# Mutating a helical minibinder against an MvaI/BcnI endonuclease domain protein

The target was an MvaI/BcnI restriction endonuclease domain-containing protein, and the starting design was a helical minibinder of 77 residues. All structures and outcomes here are model predictions, not experimental findings.

Target sequence: MPMQLSEFKTKFQSIKSSGFIKSHRKGNTGVGHTLEQELGLTENCISGPDLSGNELKAARKGAGGKQTLFTKEGDWVVSQKDYIEIYGFPHTTKIGEMSGQSTVTKNPNKHGLFIKTTDDYCAVMHGSTIIVKWDWDTLVNQFAKKFPACVKVFADVEKRDGVEYFHYNEAYRYIGTDKNLFRTAIENDMIAIDIRMRTQKTIGKGIRNRGTAFRMNHGKMEELFVKEEL

Starting design: MDYEKEFKEVIEAKKGATVEELKIAKKQYEKAYRAMIYSYKETGYMEVLEYAKFLEKVLIFIQETIERLSKEEEARQ

A model of the two together, with the target as the first chain:
């Protein structure tokens, strides 16, 4: 059962009053995981907590990075198998596995990939070759469906003997205003496309695809959303 | 530019690797290197060339490691 925003506000004030809380999980996901446990939302960890139609996200104050807005596979013009076969590169840590993982913007990246936008579609390109494409209605409707609003909670961080402690002390709600601004954001190079696939040599099943993600810098979210303090 | 970090990750990931595993990695890096050289010739993108140079550096490291480990194995026999 999703938590109502009024209930969230009450629980957040309690969490804020508790001061620094020991992280429940090491690594980059610790700030989000710890908040979810303190709110009692651990049953929803696969899709992220649902806060009555708001995605709930946590961030360390001062950290850079990107906000994932949604995932959506496009029309792969070069099949996913052929993409890795032709354009793949060695997985950094897993010998024998090939990666197709790449963060793509309008400027060509180290893998030779870039975003092209036309009147009809958005595509990931290599040179003149279309790798994968999406029509605009698909992207705009997916954005509106998956990320209409978000609650972001920020924490000060202290390290004590190699363990993070979080003081969750700011919360904001970001409310979507016009789904068509998403197309404009891609056209203006405010959205990165993350291809997230690799081979599964040990399983023999071919490709593991974690979903093609559309992401933007945290600092640019007001281009798509109205921000309010909670 | 951030290739110093990536290179340190490659070195660390290859600690304890066998000669056979390193030969697999070498083949994969050679393929990726050739693909990026071709991509650079088609596009002229300097970031692709910079990445290709990193891949070449990794190939040199892998080859040197294979040679070192092979000599160590012969010395034990």
């Amino acid at each position: 059962m999703p938590m109502q925003l009024s209930e969230f506000k009450t629980k957040f004030q309690s969490i804020k009053s508790s001061g620094f809380i020991k992280s429940h999980r090491k690594g980059n996901t610790g700030v989000g995981h710890t908040l979810e446990q303190e709110l009692g939302l651990t049953e929803n960890c696969i899709s992220g907590p649902d806060l009555s139609g708001n995605e709930l996200k946590a961030a360390r104050k001062g950290a850079g990075g990107k906000q994932t807005l949604f995932t959506k596979e496009g029309d792969w013009v070069v099949s996913q198998k052929d993409y890795i076969e032709i354009y793949g590169f060695p997985h950094t840590t897993k010998i024998g596995e090939m990666s197709g993982q790449s963060t793509v913007t309008k400027n060509p990246n180290k893998h030779g990939l870039f975003i092209k936008t036309t009147d009809d579609y958005c595509a990931v390109m290599h040179g003149s070759t279309i790798i994968v494409k999406w029509d605009w209605d698909t992207l705009v409707n997916q954005f509106a469906k998956k990320f209409p609003a978000c609650v972001k909670v920020f924490a000060d961080v202290e390290k004590r003997d190699g363990v993070e402690y979080f003081h969750y002390n700011e919360a904001y709600r970001y409310i979507g205003t016009d789904k068509n601004l998403f197309r404009t954001a891609i056209e203006n190079d405010m959205i990165a496309i993350d291809i997230r696939m690799r081979t599964q040599k040990t399983i023999g099943k071919g490709i593991r695809n974690r979903g093609t993600a559309f992401r933007m810098n945290h600092g640019k979210m007001e281009e798509l959303f109205v921000k309010e303090e909670l | 530019m951030d290739y110093e970090k990536e290179f340190k990750e490659v070195i660390e990931a290859k600690k304890g690797a066998t000669v056979e595993e390193l030969k697999i990695a070498k083949k994969q890096y050679e393929k990726a290197y050739r693909a990026m050289i071709y991509s650079y010739k088609e596009t002229g993108y300097m970031e692709v060339l910079e990445y290709a140079k990193f891949l070449e550096k990794v190939l040199i490291f892998i080859q040197e490691t294979i040679e070192r480990l092979s000599k160590e194995e012969e010395a034990r026999q």

The binder sat mainly against two target loops. At the first, binder A13 and K14 in helix 1 met target T93, T92 and I95. From helix 2, E21 and I24 also rested on I95, while Q28, Y29 and A32 gathered around target P90. At the second loop, target K110 was surrounded by binder Y3, E6, V48 and Y51, with Y45 against target P108 and M36 against target H111. Binder K31 formed a salt bridge with target E85, and S39 hydrogen-bonded to target H126.

Each candidate was compared with the parent, meaning the best design up to that point. Mutations always refer to the binder.

## Candidate 1: M36P

M36P, in helix 2, lowered predicted affinity. The methionine had lain against target H111, whereas proline kept no consistent contact. Binder Y3, A32 and Y51 also lost their packing against target K110, P90 and H111, respectively. Proline has a short reach and cannot donate a helical backbone hydrogen bond, so both lost packing and a disturbed helix may have contributed.

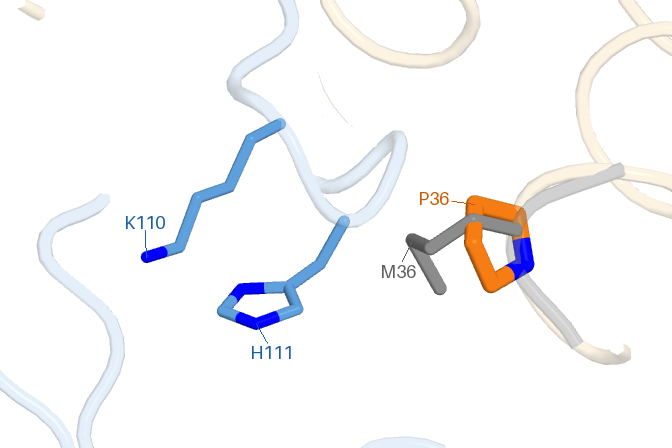
M36P beside target K110 and H111, with the old side chain gray, the new one orange and target residues blue. Dashes in these pictures mark polar contacts in a single prediction; the description keeps to bonds found in a majority of the models.

## Candidate 2: S39T

With S39T, further along helix 2, predicted affinity fell. Serine had hydrogen-bonded to target H126, while threonine merely rested against it. Both carry a hydroxyl, but threonine's extra methyl group may have kept it from pointing toward the histidine.

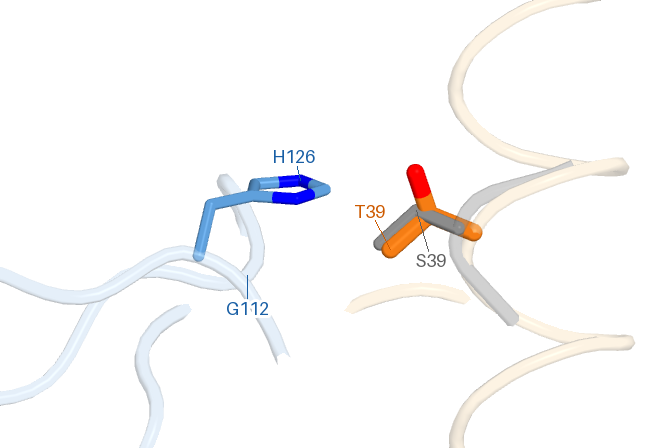
S39T with target G112 and H126.

## Candidate 3: E21P

E21P, early in helix 2, was predicted to destabilize the complex. Proline touched target I95 just as glutamate had, but binder A32 no longer packed against target P90. A change that far along the helix suggests a small shift in how it sat.

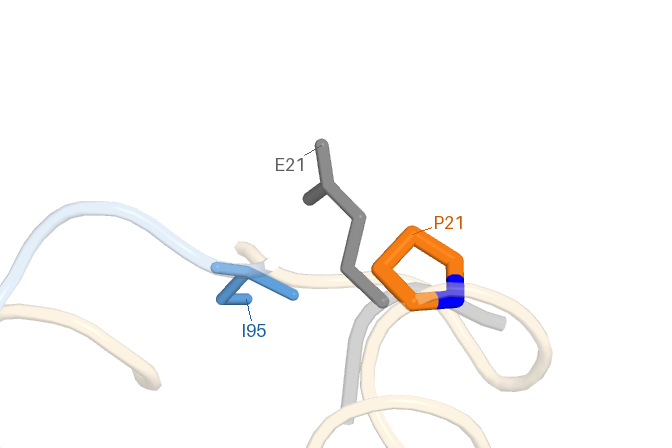
E21P next to target I95.

## Candidate 4: V48S

Predicted affinity dropped sharply with V48S in helix 3. Valine had packed against target K110, and the serine variant could not be placed reliably on the target. Lysine has a long hydrocarbon stem beneath its charge, and a small polar side chain probably covered it poorly.

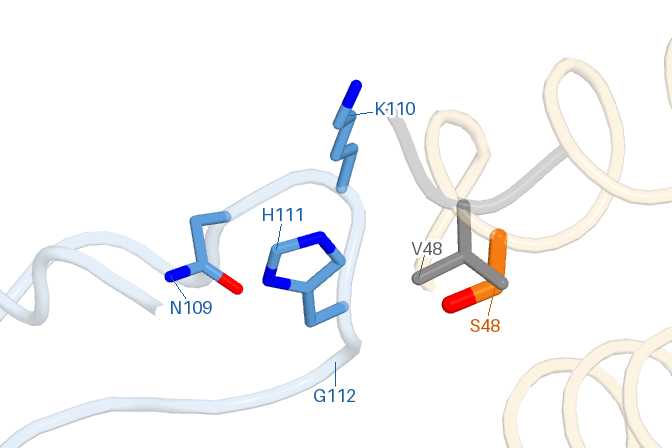
V48S by target N109, K110, H111 and G112.

## Candidate 5: Y29L

Y29L, in helix 2, was predicted to be highly damaging. The tyrosine had rested on target P90, and with leucine the binding arrangement became uncertain. Aromatic rings often pack well against proline, and leucine offers neither tyrosine's flat face nor its hydroxyl.

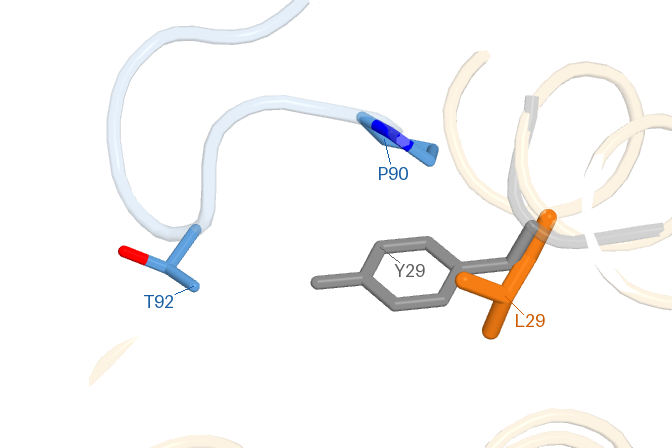
Y29L near target P90 and T92.

## Candidate 6: A32E

A32E caused a large decrease in predicted affinity. This helix 2 alanine had fitted against target F89 and P90, and no dependable arrangement emerged for the glutamate variant. A longer, charged side chain was probably hard to accommodate against that close, nonpolar surface.

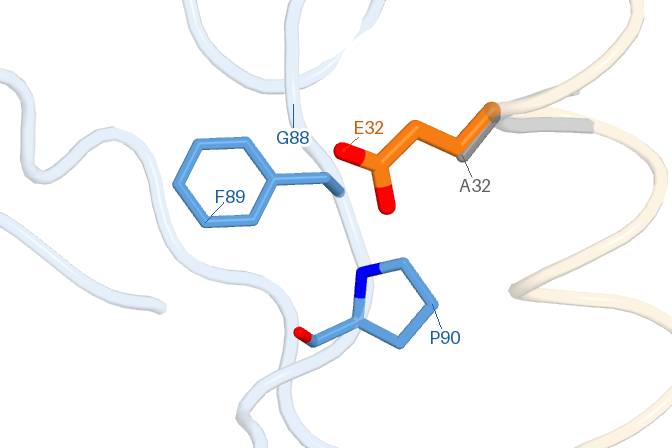
A32E laid onto the parent's pose, with target G88, F89 and P90.

## Candidate 7: V48I

V48I was predicted to destabilize the complex strongly. Isoleucine kept valine's contact with target K110 and also reached G112. However, binder Y3 came away from K110, and binder S39 lost its hydrogen bond to target H126. The added bulk may have nudged the surfaces apart, so an extra local contact did not mean a better overall fit.

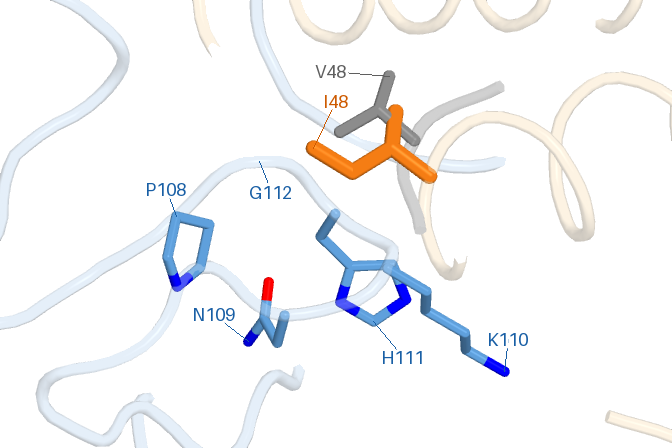
V48I against target P108, N109, K110, H111 and G112.

## Candidate 8: V48A

Predicted affinity also fell steeply with V48A. Valine's packing against target K110 gave way to a complex with no well-defined arrangement. Alanine is nonpolar but smaller, so together with serine and isoleucine it suggested a site sensitive to size in both directions.

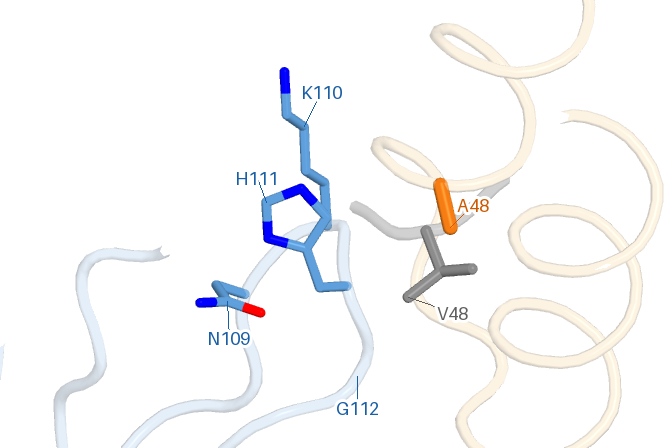
V48A alongside target N109, K110, H111 and G112.

## Candidate 9: Y29E

Y29E greatly reduced predicted affinity. Tyrosine's contact with target P90 had no clear successor, because the variant's placement was unreliable. Glutamate removed the ring and introduced a charge, which a proline cannot complement.

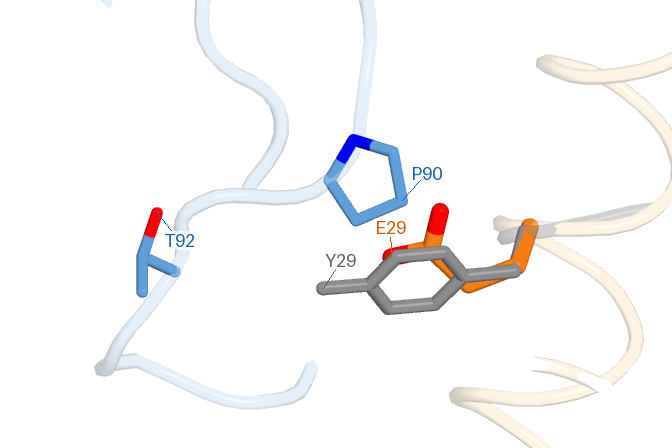
Y29E superimposed on the parent's pose, with target P90 and T92.

## Candidate 10: K31P

K31P, in the middle of helix 2, was predicted to be severely damaging. Lysine had made both a salt bridge and a hydrogen bond to the backbone of target E85, and proline held no lasting contact. Binder A32 also left target F89, and the bond from binder S39 to target H126 disappeared. This mutation could not separate the cost of losing the charge from that of distorting the helix.

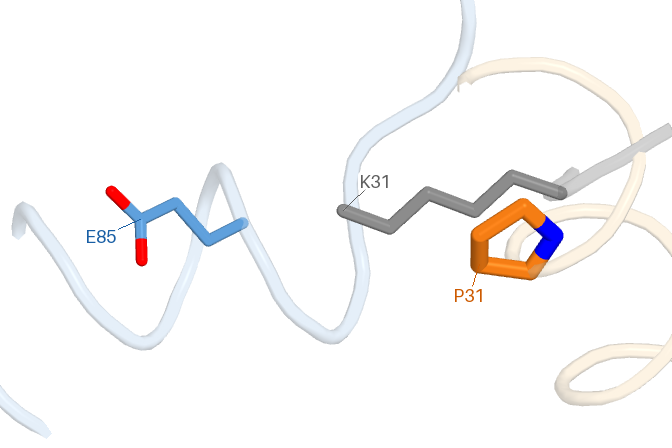
K31P opposite target E85.

## Candidate 11: E47Q

Predicted affinity rose with E47Q in helix 3. Glutamate had only grazed target P108, N109 and K110. Glutamine packed against that stretch and hydrogen-bonded to the P108 backbone, although binder A32 lost contact with target P90. An amide can donate a hydrogen bond to a backbone carbonyl, which a charged carboxylate cannot, and this plausibly explains the gain. The E47Q design became the parent.

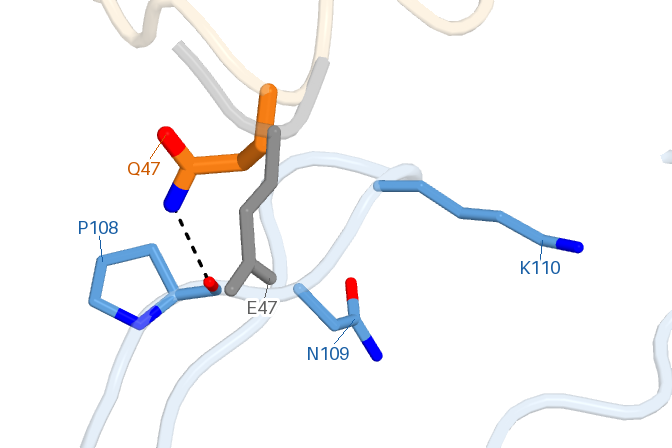
E47Q with target P108, N109 and K110.

## Candidate 12: Y29F

On the new parent, Y29F produced a large fall in predicted affinity. Phenylalanine still lay against target P90, while binder A13 lost the contact it had in this parent with target T92. An aromatic ring alone was therefore insufficient. Leucine, glutamate and phenylalanine all lack tyrosine's phenolic hydroxyl, which suggests that it mattered, though the contacts did not reveal how.

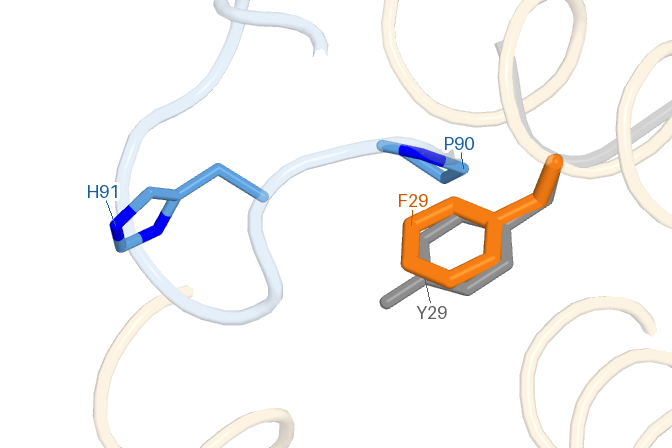
Y29F beside target P90 and H91.

## Candidate 13: E21V

E21V decreased predicted affinity. Valine preserved the contact with target I95, but binder I24 lost its own, and binder A13 separated from target T92. Valine and proline both suit helices less well than glutamate and both remove its charge, so either property might underlie the results at this position.

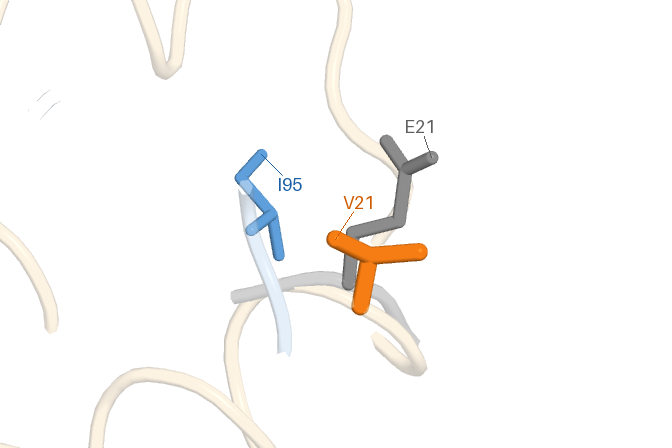
E21V near target I95.

## Candidate 14: A35G

A35G, in helix 2, was predicted to be advantageous. Alanine and glycine alike only brushed target I86, and the changes appeared around them. Binder M36 gained packing against target Y87 and H111, and binder Y38 against I86. Meanwhile, binder E21 left target I95, and binder Q47 stopped packing against target P108 but retained its hydrogen bond. Glycine usually weakens a helix, yet removing the methyl group may have let this one settle closer to the target. The mutation was carried forward with E47Q.

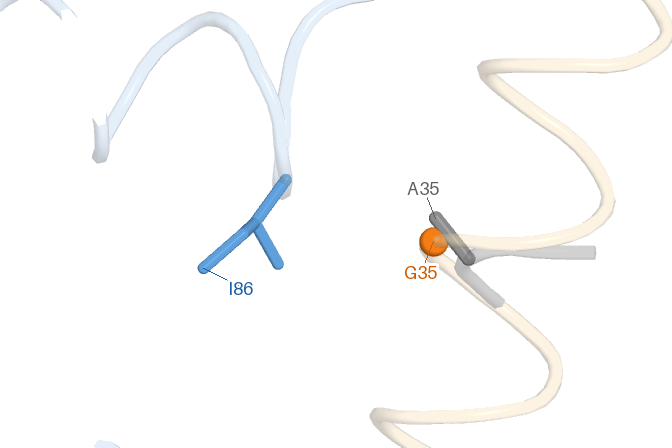
A35G facing target I86.

## Candidate 15: V48D

V48D was predicted to destabilize the complex severely. In this parent, valine made only glancing contact with target N109 through G112, yet the aspartate variant had no trustworthy placement. The nearby target K110 evidently did not make a negative charge welcome. Valine's light contact hints that it also supported the binder's own fold, although this was not established.

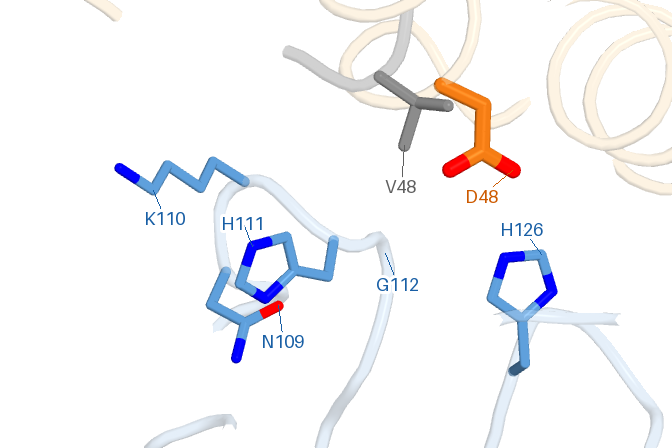
V48D with target N109, K110, H111, G112 and H126.

## The final design

The best design was A35G/E47Q, with a confidently modelled interface and much higher predicted affinity than the starting design.

Final sequence: MDYEKEFKEVIEAKKGATVEELKIAKKQYEKAYRGMIYSYKETGYMQVLEYAKFLEKVLIFIQETIERLSKEEEARQ

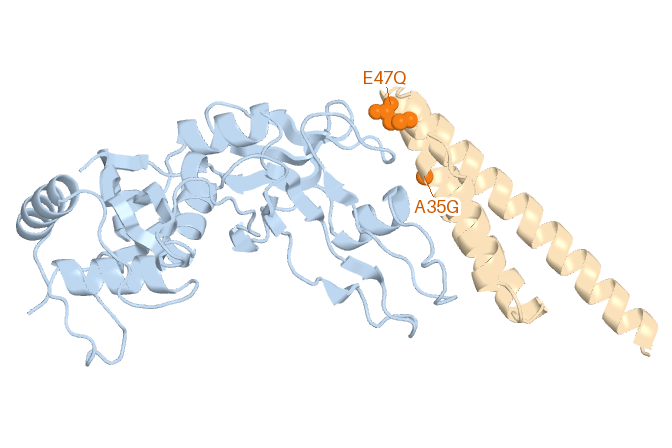
The whole final complex, with the target pale blue, the binder pale orange and the side chains changed by A35G/E47Q as orange spheres.

## What this target wants from a binder

The predictions favored an intact helix 2 spanning the site. On the binder, that meant tyrosine at 29 against target P90, a small alanine at 32 against F89, and lysine at 31 paired with E85. Glycine at 35 appeared to let binder M36 and Y38 reach target Y87, H111 and I86, while serine at 39 hydrogen-bonded to H126 and the H111 backbone. In helix 3, the predictions preferred an amide at 47 for the target P108 backbone, and valine at 48 over every replacement tried.

Binder A13, K14, I24 and Q28 also held the target loop from P90 to M98, E42 and T43 met H126, and Y45 and Y51 flanked the loop from P108 to G112. These positions were never mutated, so their preferences remained untested.

The predictions disfavored proline in helix 2, valine in place of glutamate at 21, and acidic residues at 29, 32 and 48. Even the conservative Y29F, S39T and V48I lowered predicted affinity, suggesting that these sites needed a precise shape and hydrogen-bonding pattern as well as the right general class of side chain.